# Minibinder variants against the Dicer dsRNA-binding fold domain

The target is the Dicer dsRNA-binding fold domain of Dicer-like protein 1 from Aspergillus clavatus.

Target sequence: AIAILARYASSLQYEKETTPQATYVVQSVGNTYVCEVILPEKSPIRGLTGSPAIRKSIAKQSAAFDTCLLLRRHKLLDDFFKSIYHKRLPA

Starting minibinder: SNNPADADADMDPEEREILRELDAKFDALMRRVGPAGLPELERGVREILREVDAIADIQAAQAKMRRALTELLEELSN

Folding the sequences together gives this model.
């Protein structure tokens, strides 16, 4: 899921020299971790906050997985989880 | 990956291995299952993530993850 989001984020590059990236913000909440996914500004979907997990790895993967499903439901990722923006082609 | 709370920077090597394996297997699973399998994929993956997170022994957690993801793929491919 993380690799899919990295490709999706980079597909939003238009004229910039820097490659847009998905950002993961992990915070401790009690005895758990919560991960927020933040997608680049040009993404129609901003991202989401994932479910709490005891491990940072599970919190991050859970948030990334949920984000991929959200993007798929909004048809921003195709049937093979590829970005619709990968060449700046018309929809 | 350059953010205020770099999630990977504080992660133990064993935990990073779990993350890498999860990501590789989820990417493969998501592309193979296709659109018709997505509802069951979502349910199955959430259960696996919850179960693996509850296992304190990292080696046992990896073994559970491998078995559970393989079984899910077989279930959804048939």

All structures and outcomes described here are model predictions, and none has been measured experimentally.

## Round 1: E42Y+I55W+A56W

E42Y+I55W+A56W appears detrimental to predicted binding, so the starting design remains the parent sequence. In helix 2, Y42 keeps the contact with target L69 and adds target F65. However, loop positions 55 and 56 lose their backbone hydrogen bonds to target R55, which the tryptophans only graze. That loss may explain the decline, though no substitution is tested alone.

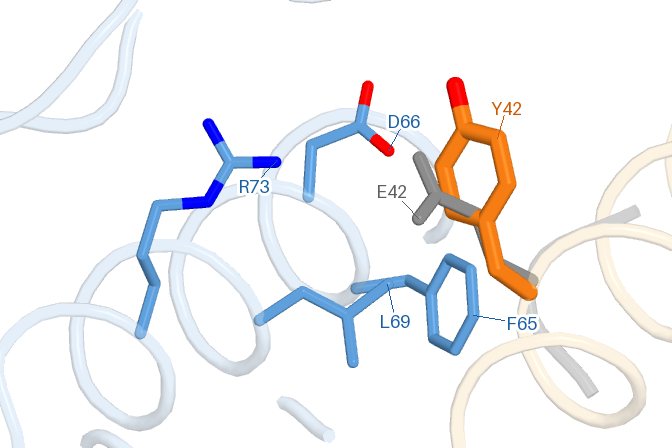
E42Y, with the old side chain in gray, the new one in orange, and target F65, D66, L69 and R73 in blue. In every panel, a dashed line is a polar contact in that particular model; the discussion ignores those that don't recur across predictions.

## Round 2: R31T

Introducing R31T slightly increases predicted affinity, and it enters the parent sequence. R31, in helix 1, holds a positive charge close to target R7, whereas the neutral threonine rests against target I4. Relief of charge repulsion is a plausible reason for the gain.

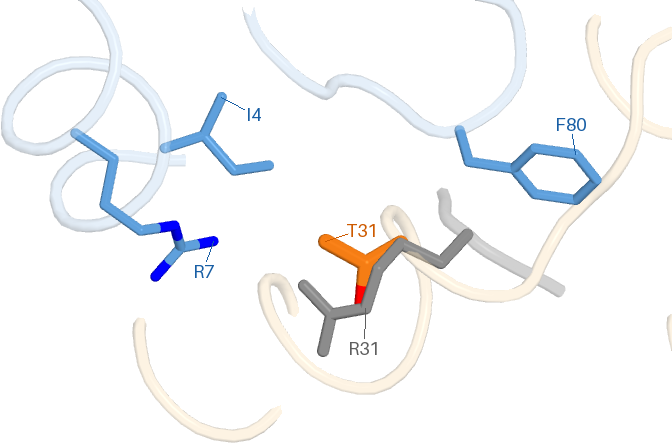
R31T beside target I4, R7 and F80.

## Round 3: N3S

In this model, N3S leaves the binder no better or worse at binding, and it is not kept. In the parent sequence, this loop asparagine has no stable target contact, and serine only brushes target Q21, A22, Y24 and K60.

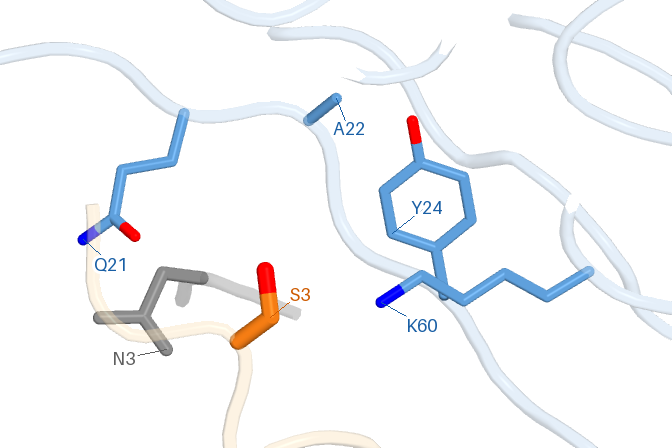
N3S with target Q21, A22, Y24 and K60.

## Round 4: M30L

Under M30L, the predicted interaction is essentially unaffected, and methionine stays. M30 reaches from helix 1 into a hydrophobic patch formed by target A1, I4, F65, C68 and F81. The shorter leucine misses target A1 and C68, but new contacts elsewhere, including binder D23 against target A1, may compensate.

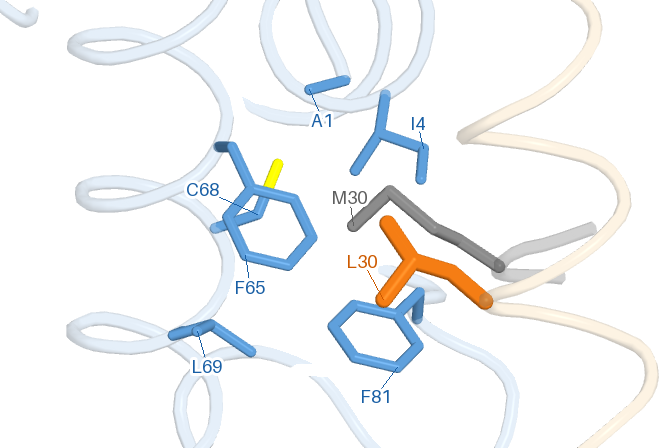
M30L among target A1, I4, F65, C68, L69 and F81.

## Round 5: L19I

L19I appears inconsequential for predicted binding and is set aside. In helix 1, leucine lies against target I2, S57 and K60, while isoleucine meets target S57 and I58. This looks like an even exchange of packing partners.

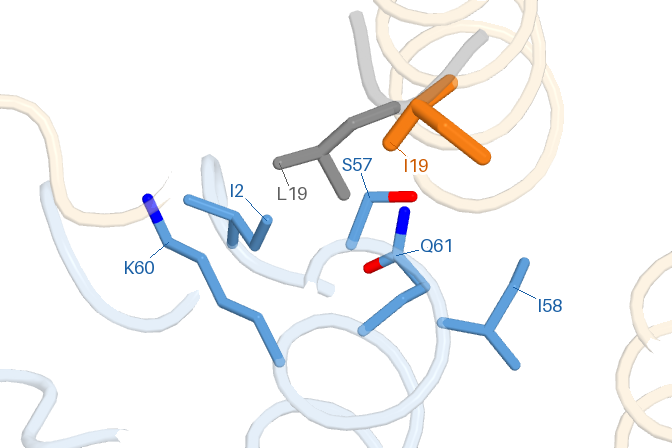
L19I near target I2, S57, I58, K60 and Q61.

## Round 6: G34W

Introducing G34W leaves computed affinity about the same, so glycine remains. The loop glycine only skims target F80, and tryptophan packs against it. The added surface may be offset by the loss of contacts from binder L38 to target F81 and binder E42 to target F65.

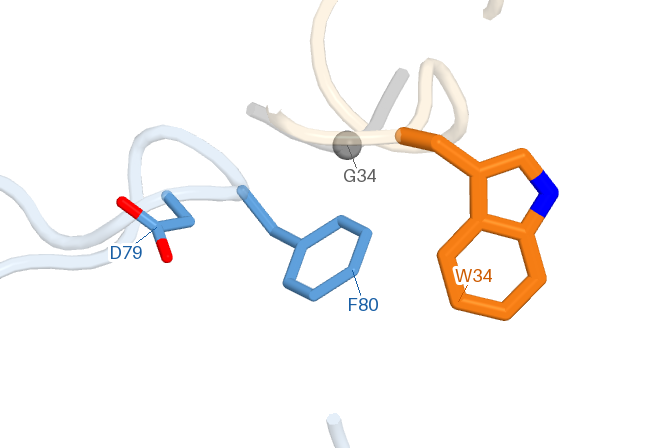
G34W next to target D79 and F80.

## Round 7: P4S+V33I

In this model, P4S+V33I makes the binder better at binding, and both substitutions join the parent sequence. Both sit in loops. Position 4 has no persistent target contact before or after, and either side chain at 33 only grazes target D79 and F80. The contacts do not explain the gain, and neither substitution can be credited alone.

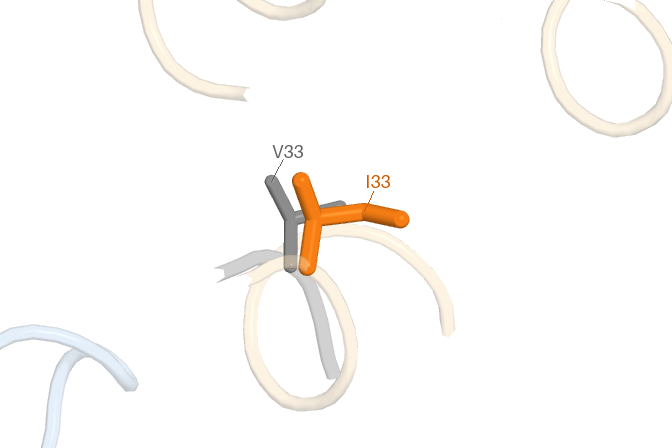
V33I, with no target residue close enough to draw.

## Round 8: D53F

With D53F, the interaction is predicted to be little affected, and aspartate is retained. D53, in helix 2, contacts target A53, I54 and I58 and hydrogen-bonds to the target backbone at I54 and R55. Phenylalanine touches target A53 and makes a backbone-to-backbone hydrogen bond with target I54. The aspartate therefore seems replaceable despite its polar contacts.

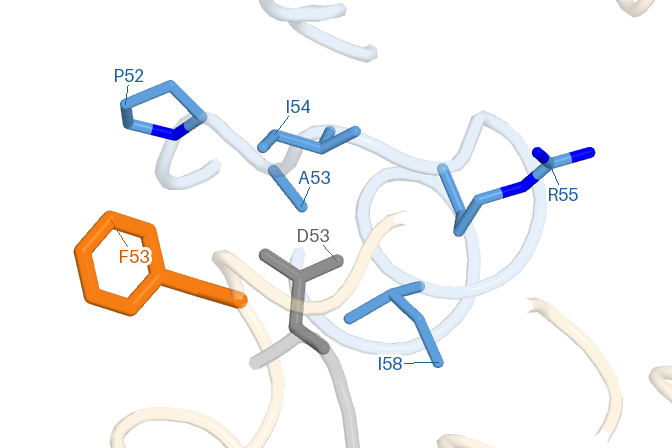
D53F alongside target P52, A53, I54, R55 and I58.

## Round 9: D27E+T31S+D53R

D27E+T31S+D53R appears strongly detrimental to predicted binding and is dropped. In helix 1, E27 preserves the salt bridge to target R7, while S31 gives up threonine's packing on target I4. R53 reaches target S51 and the backbone of P52 but loses the hydrogen bond to target R55. A positive charge near that arginine may be costly, although the combination leaves the cause open.

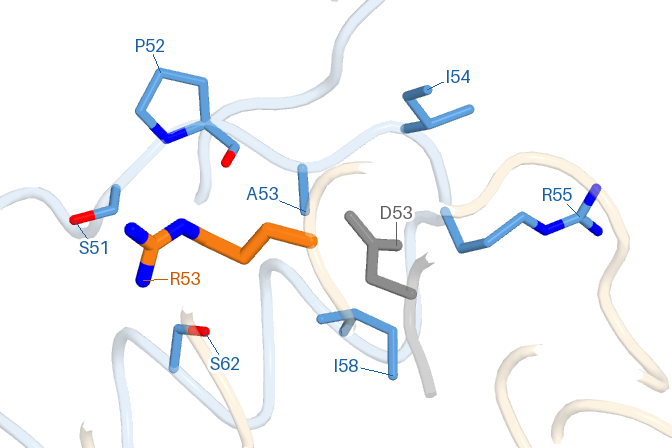
D53R with target S51, P52, A53, I54, R55, I58 and S62.

## Round 10: M11H+A61D

Introducing M11H+A61D decreases predicted affinity, and the parent sequence stands. The loop residue M11 lies against target K56 and S57, whereas the more polar histidine scarcely reaches K56. In helix 3, position 61 loses a marginal contact with target R55. The lost methionine packing is the likelier cause, but it is not isolated.

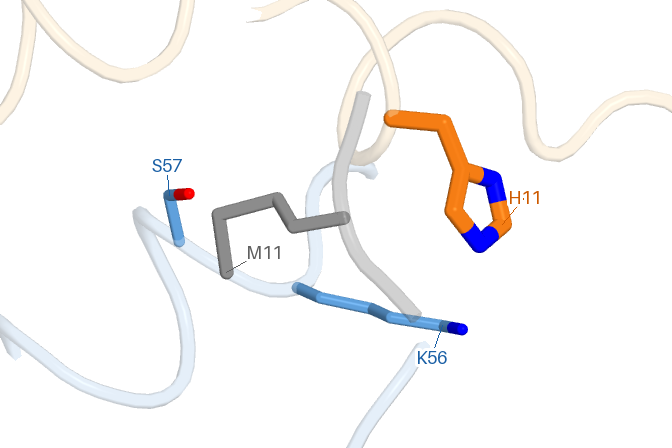
M11H beside target K56 and S57.

## Round 11: M30L

On the current parent sequence, M30L leaves the modelled binder worse at binding and is rejected. Leucine again misses target A1 and C68. This time, neighbouring helix 1 contacts also disappear: D23 to target Q61, D27 to target R7, and T31 to target I4. The contrast with round 4 suggests that tolerance for leucine depends on the surrounding sequence.

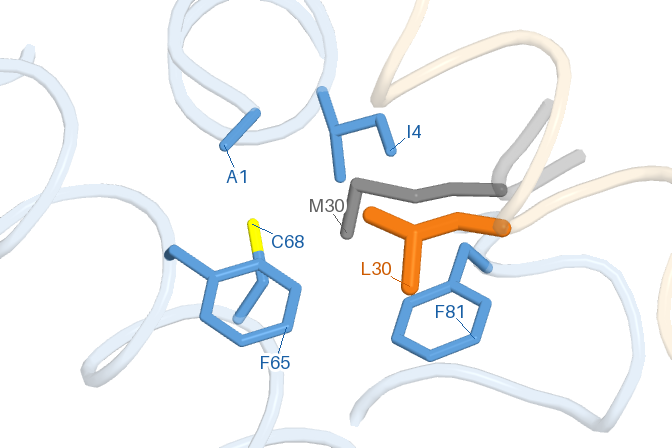
M30L with target A1, I4, F65, C68 and F81.

## Round 12: F26I

Under F26I, interaction with the target is predicted to be favoured, and the substitution is carried forward. Phenylalanine in helix 1 contacts target Q61, and isoleucine adds target F65, suggesting that the smaller, branched side chain fits this surface better. Binder D27 also trades its salt bridge with target R7 for hydrogen bonds to the target backbone at A1 and A3.

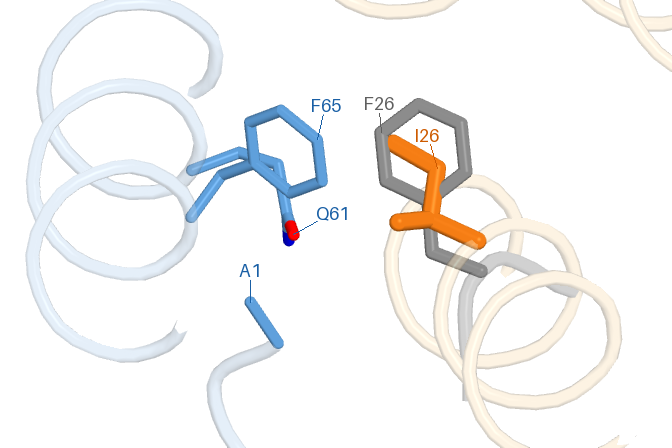
F26I near target A1, Q61 and F65.

## Round 13: D27E

D27E appears to make little difference to predicted binding and is not adopted. The longer glutamate restores the salt bridge to target R7 and keeps contact with target I4, but surrenders the hydrogen bonds to target A1 and A3. The two arrangements seem comparable.

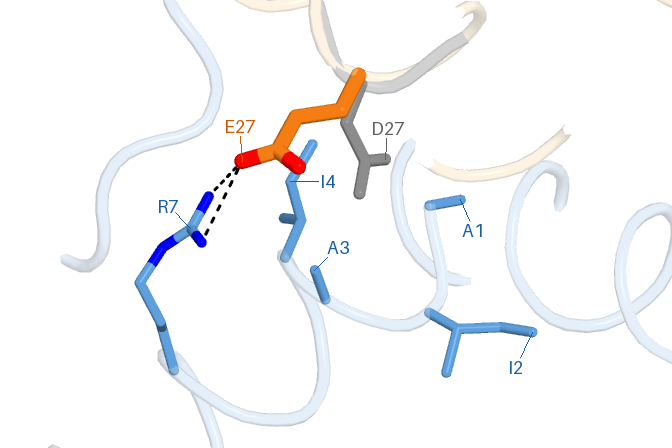
D27E with target A1, I2, A3, I4 and R7.

## Round 14: I18L+D27E+K64H

Introducing I18L+D27E+K64H slightly raises predicted affinity, and all three enter the parent sequence. E27 repeats the exchange seen in round 13. In helix 1, L18 just reaches target S57 and I58, where isoleucine has no stable contact. Position 64, in helix 3, has none either way. Since D27E alone is neutral, the gain probably involves one or both of the other substitutions, though their contacts explain little.

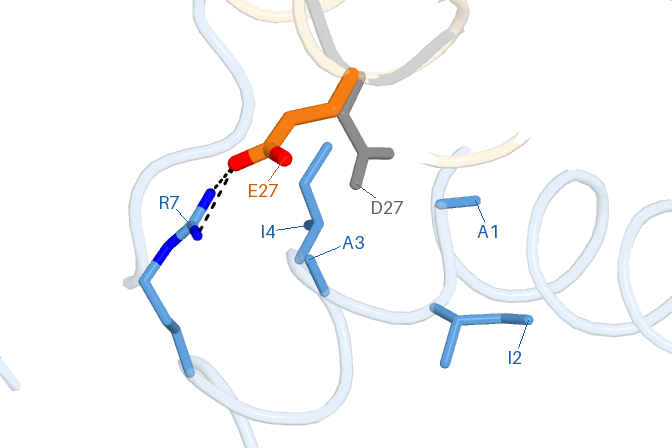
D27E beside target A1, I2, A3, I4 and R7.

## Round 15: L41F

In this model, L41F leaves the binder slightly worse at binding, so leucine stays. Phenylalanine turns a glancing contact with target F65 into packing, but elsewhere in helix 2, L38 loses target F81 and L49 loses target Q61. The larger ring may disturb how the helix sits.

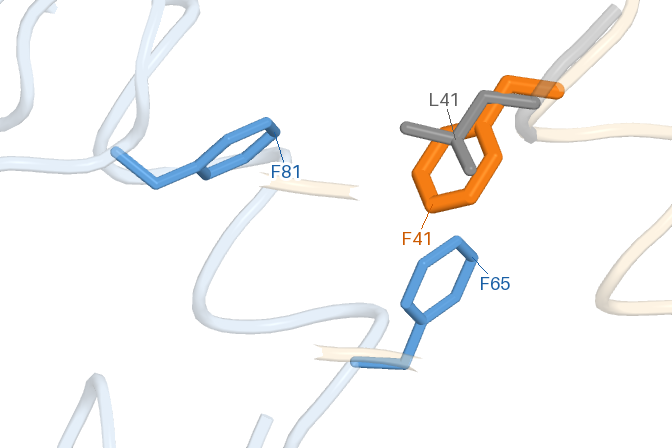
L41F next to target F65 and F81.

## Round 16: I26Q

With I26Q, the interaction is predicted to be disfavoured, and isoleucine is retained. Glutamine still contacts target Q61 and F65, and adds hydrogen bonds to Q61 and the target backbone at A1. These may not repay the cost of removing water from a polar amide. Binder L38 also loses contact with target F81.

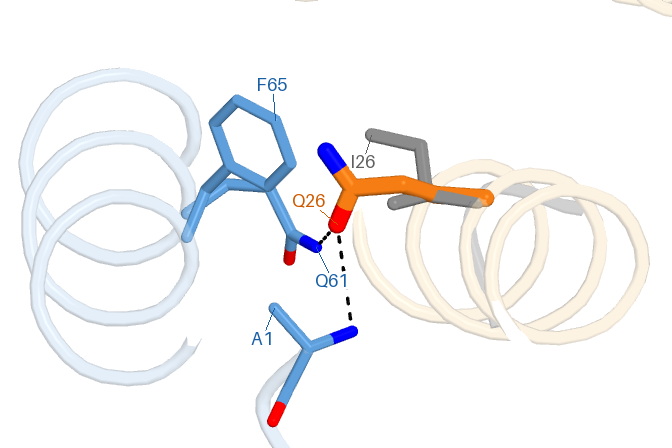
I26Q among target A1, Q61 and F65.

## Round 17: G34E

G34E appears severely detrimental to predicted binding and is discarded. Glycine lightly touches target F80, but the glutamate variant cannot be placed reliably on the target, so its contacts are unknown. Tryptophan is tolerated in round 6, which argues against size alone. Repulsion from nearby target D79 is one possibility.

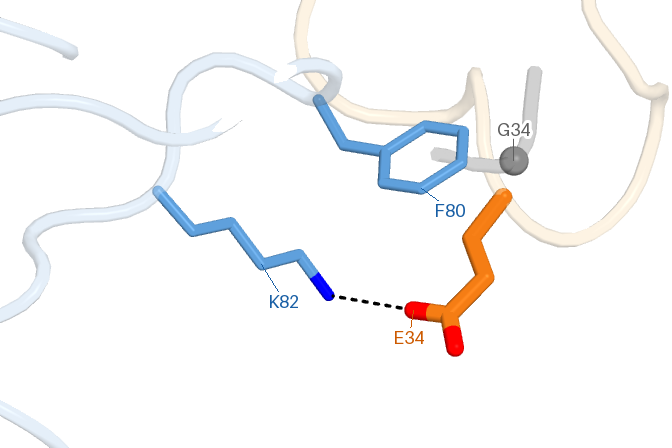
G34E, with the old binder laid onto the new pose, near target F80 and K82.

## Final design: P4S+I18L+F26I+D27E+R31T+V33I+K64H

The best design is the parent sequence established in round 14. It is predicted to bind far better than the start, and its interface is modelled with confidence.

Final sequence: SNNSADADADMDPEERELLRELDAKIEALMTRIGPAGLPELERGVREILREVDAIADIQAAQAHMRRALTELLEELSN

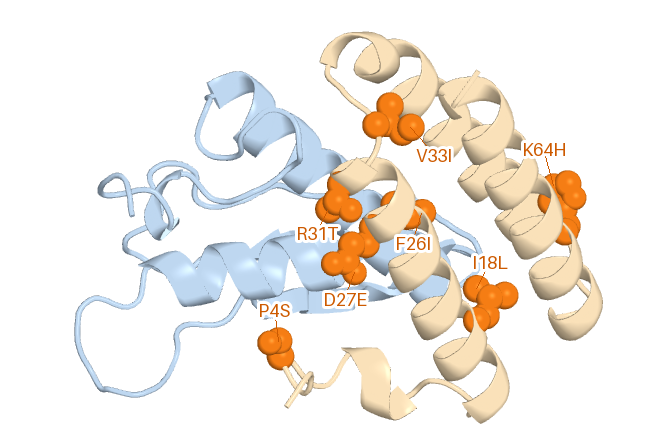
The final complex, with the target in pale blue, the binder in pale orange, and side chains that differ from the start as orange spheres.

## What this target wants from a binder

The predictions favour hydrophobic packing from helices 1 and 2. Methionine at 30 spans the patch around target I4, F65, C68 and F81 more dependably than leucine. At 26, isoleucine suits target Q61 and F65 better than phenylalanine or glutamine. Binder L19, L22, L38, V45, L49 and V52 extend this surface, and M11 covers target K56 and S57.

Around that core, the favoured design pairs opposite charges: binder D8 with target K60, E27 with target R7, and R46 with target D66. Binder E15, D23 and D53 hydrogen-bond to the target backbone, although phenylalanine is tolerated at 53. The binder backbone at 55 and 56 engages target R55, and neutral threonine is slightly preferred at 31 over arginine, which sits close to target R7.

The predictions argue against glutamate at 34, glutamine at 26 and, mildly, phenylalanine at 41. Arginine at 53, histidine at 11 and tryptophans at 55 and 56 are suspect, but are seen only in combinations. An added contact can coincide with losses elsewhere, so each substitution is best judged across the whole predicted interface and on the current parent sequence.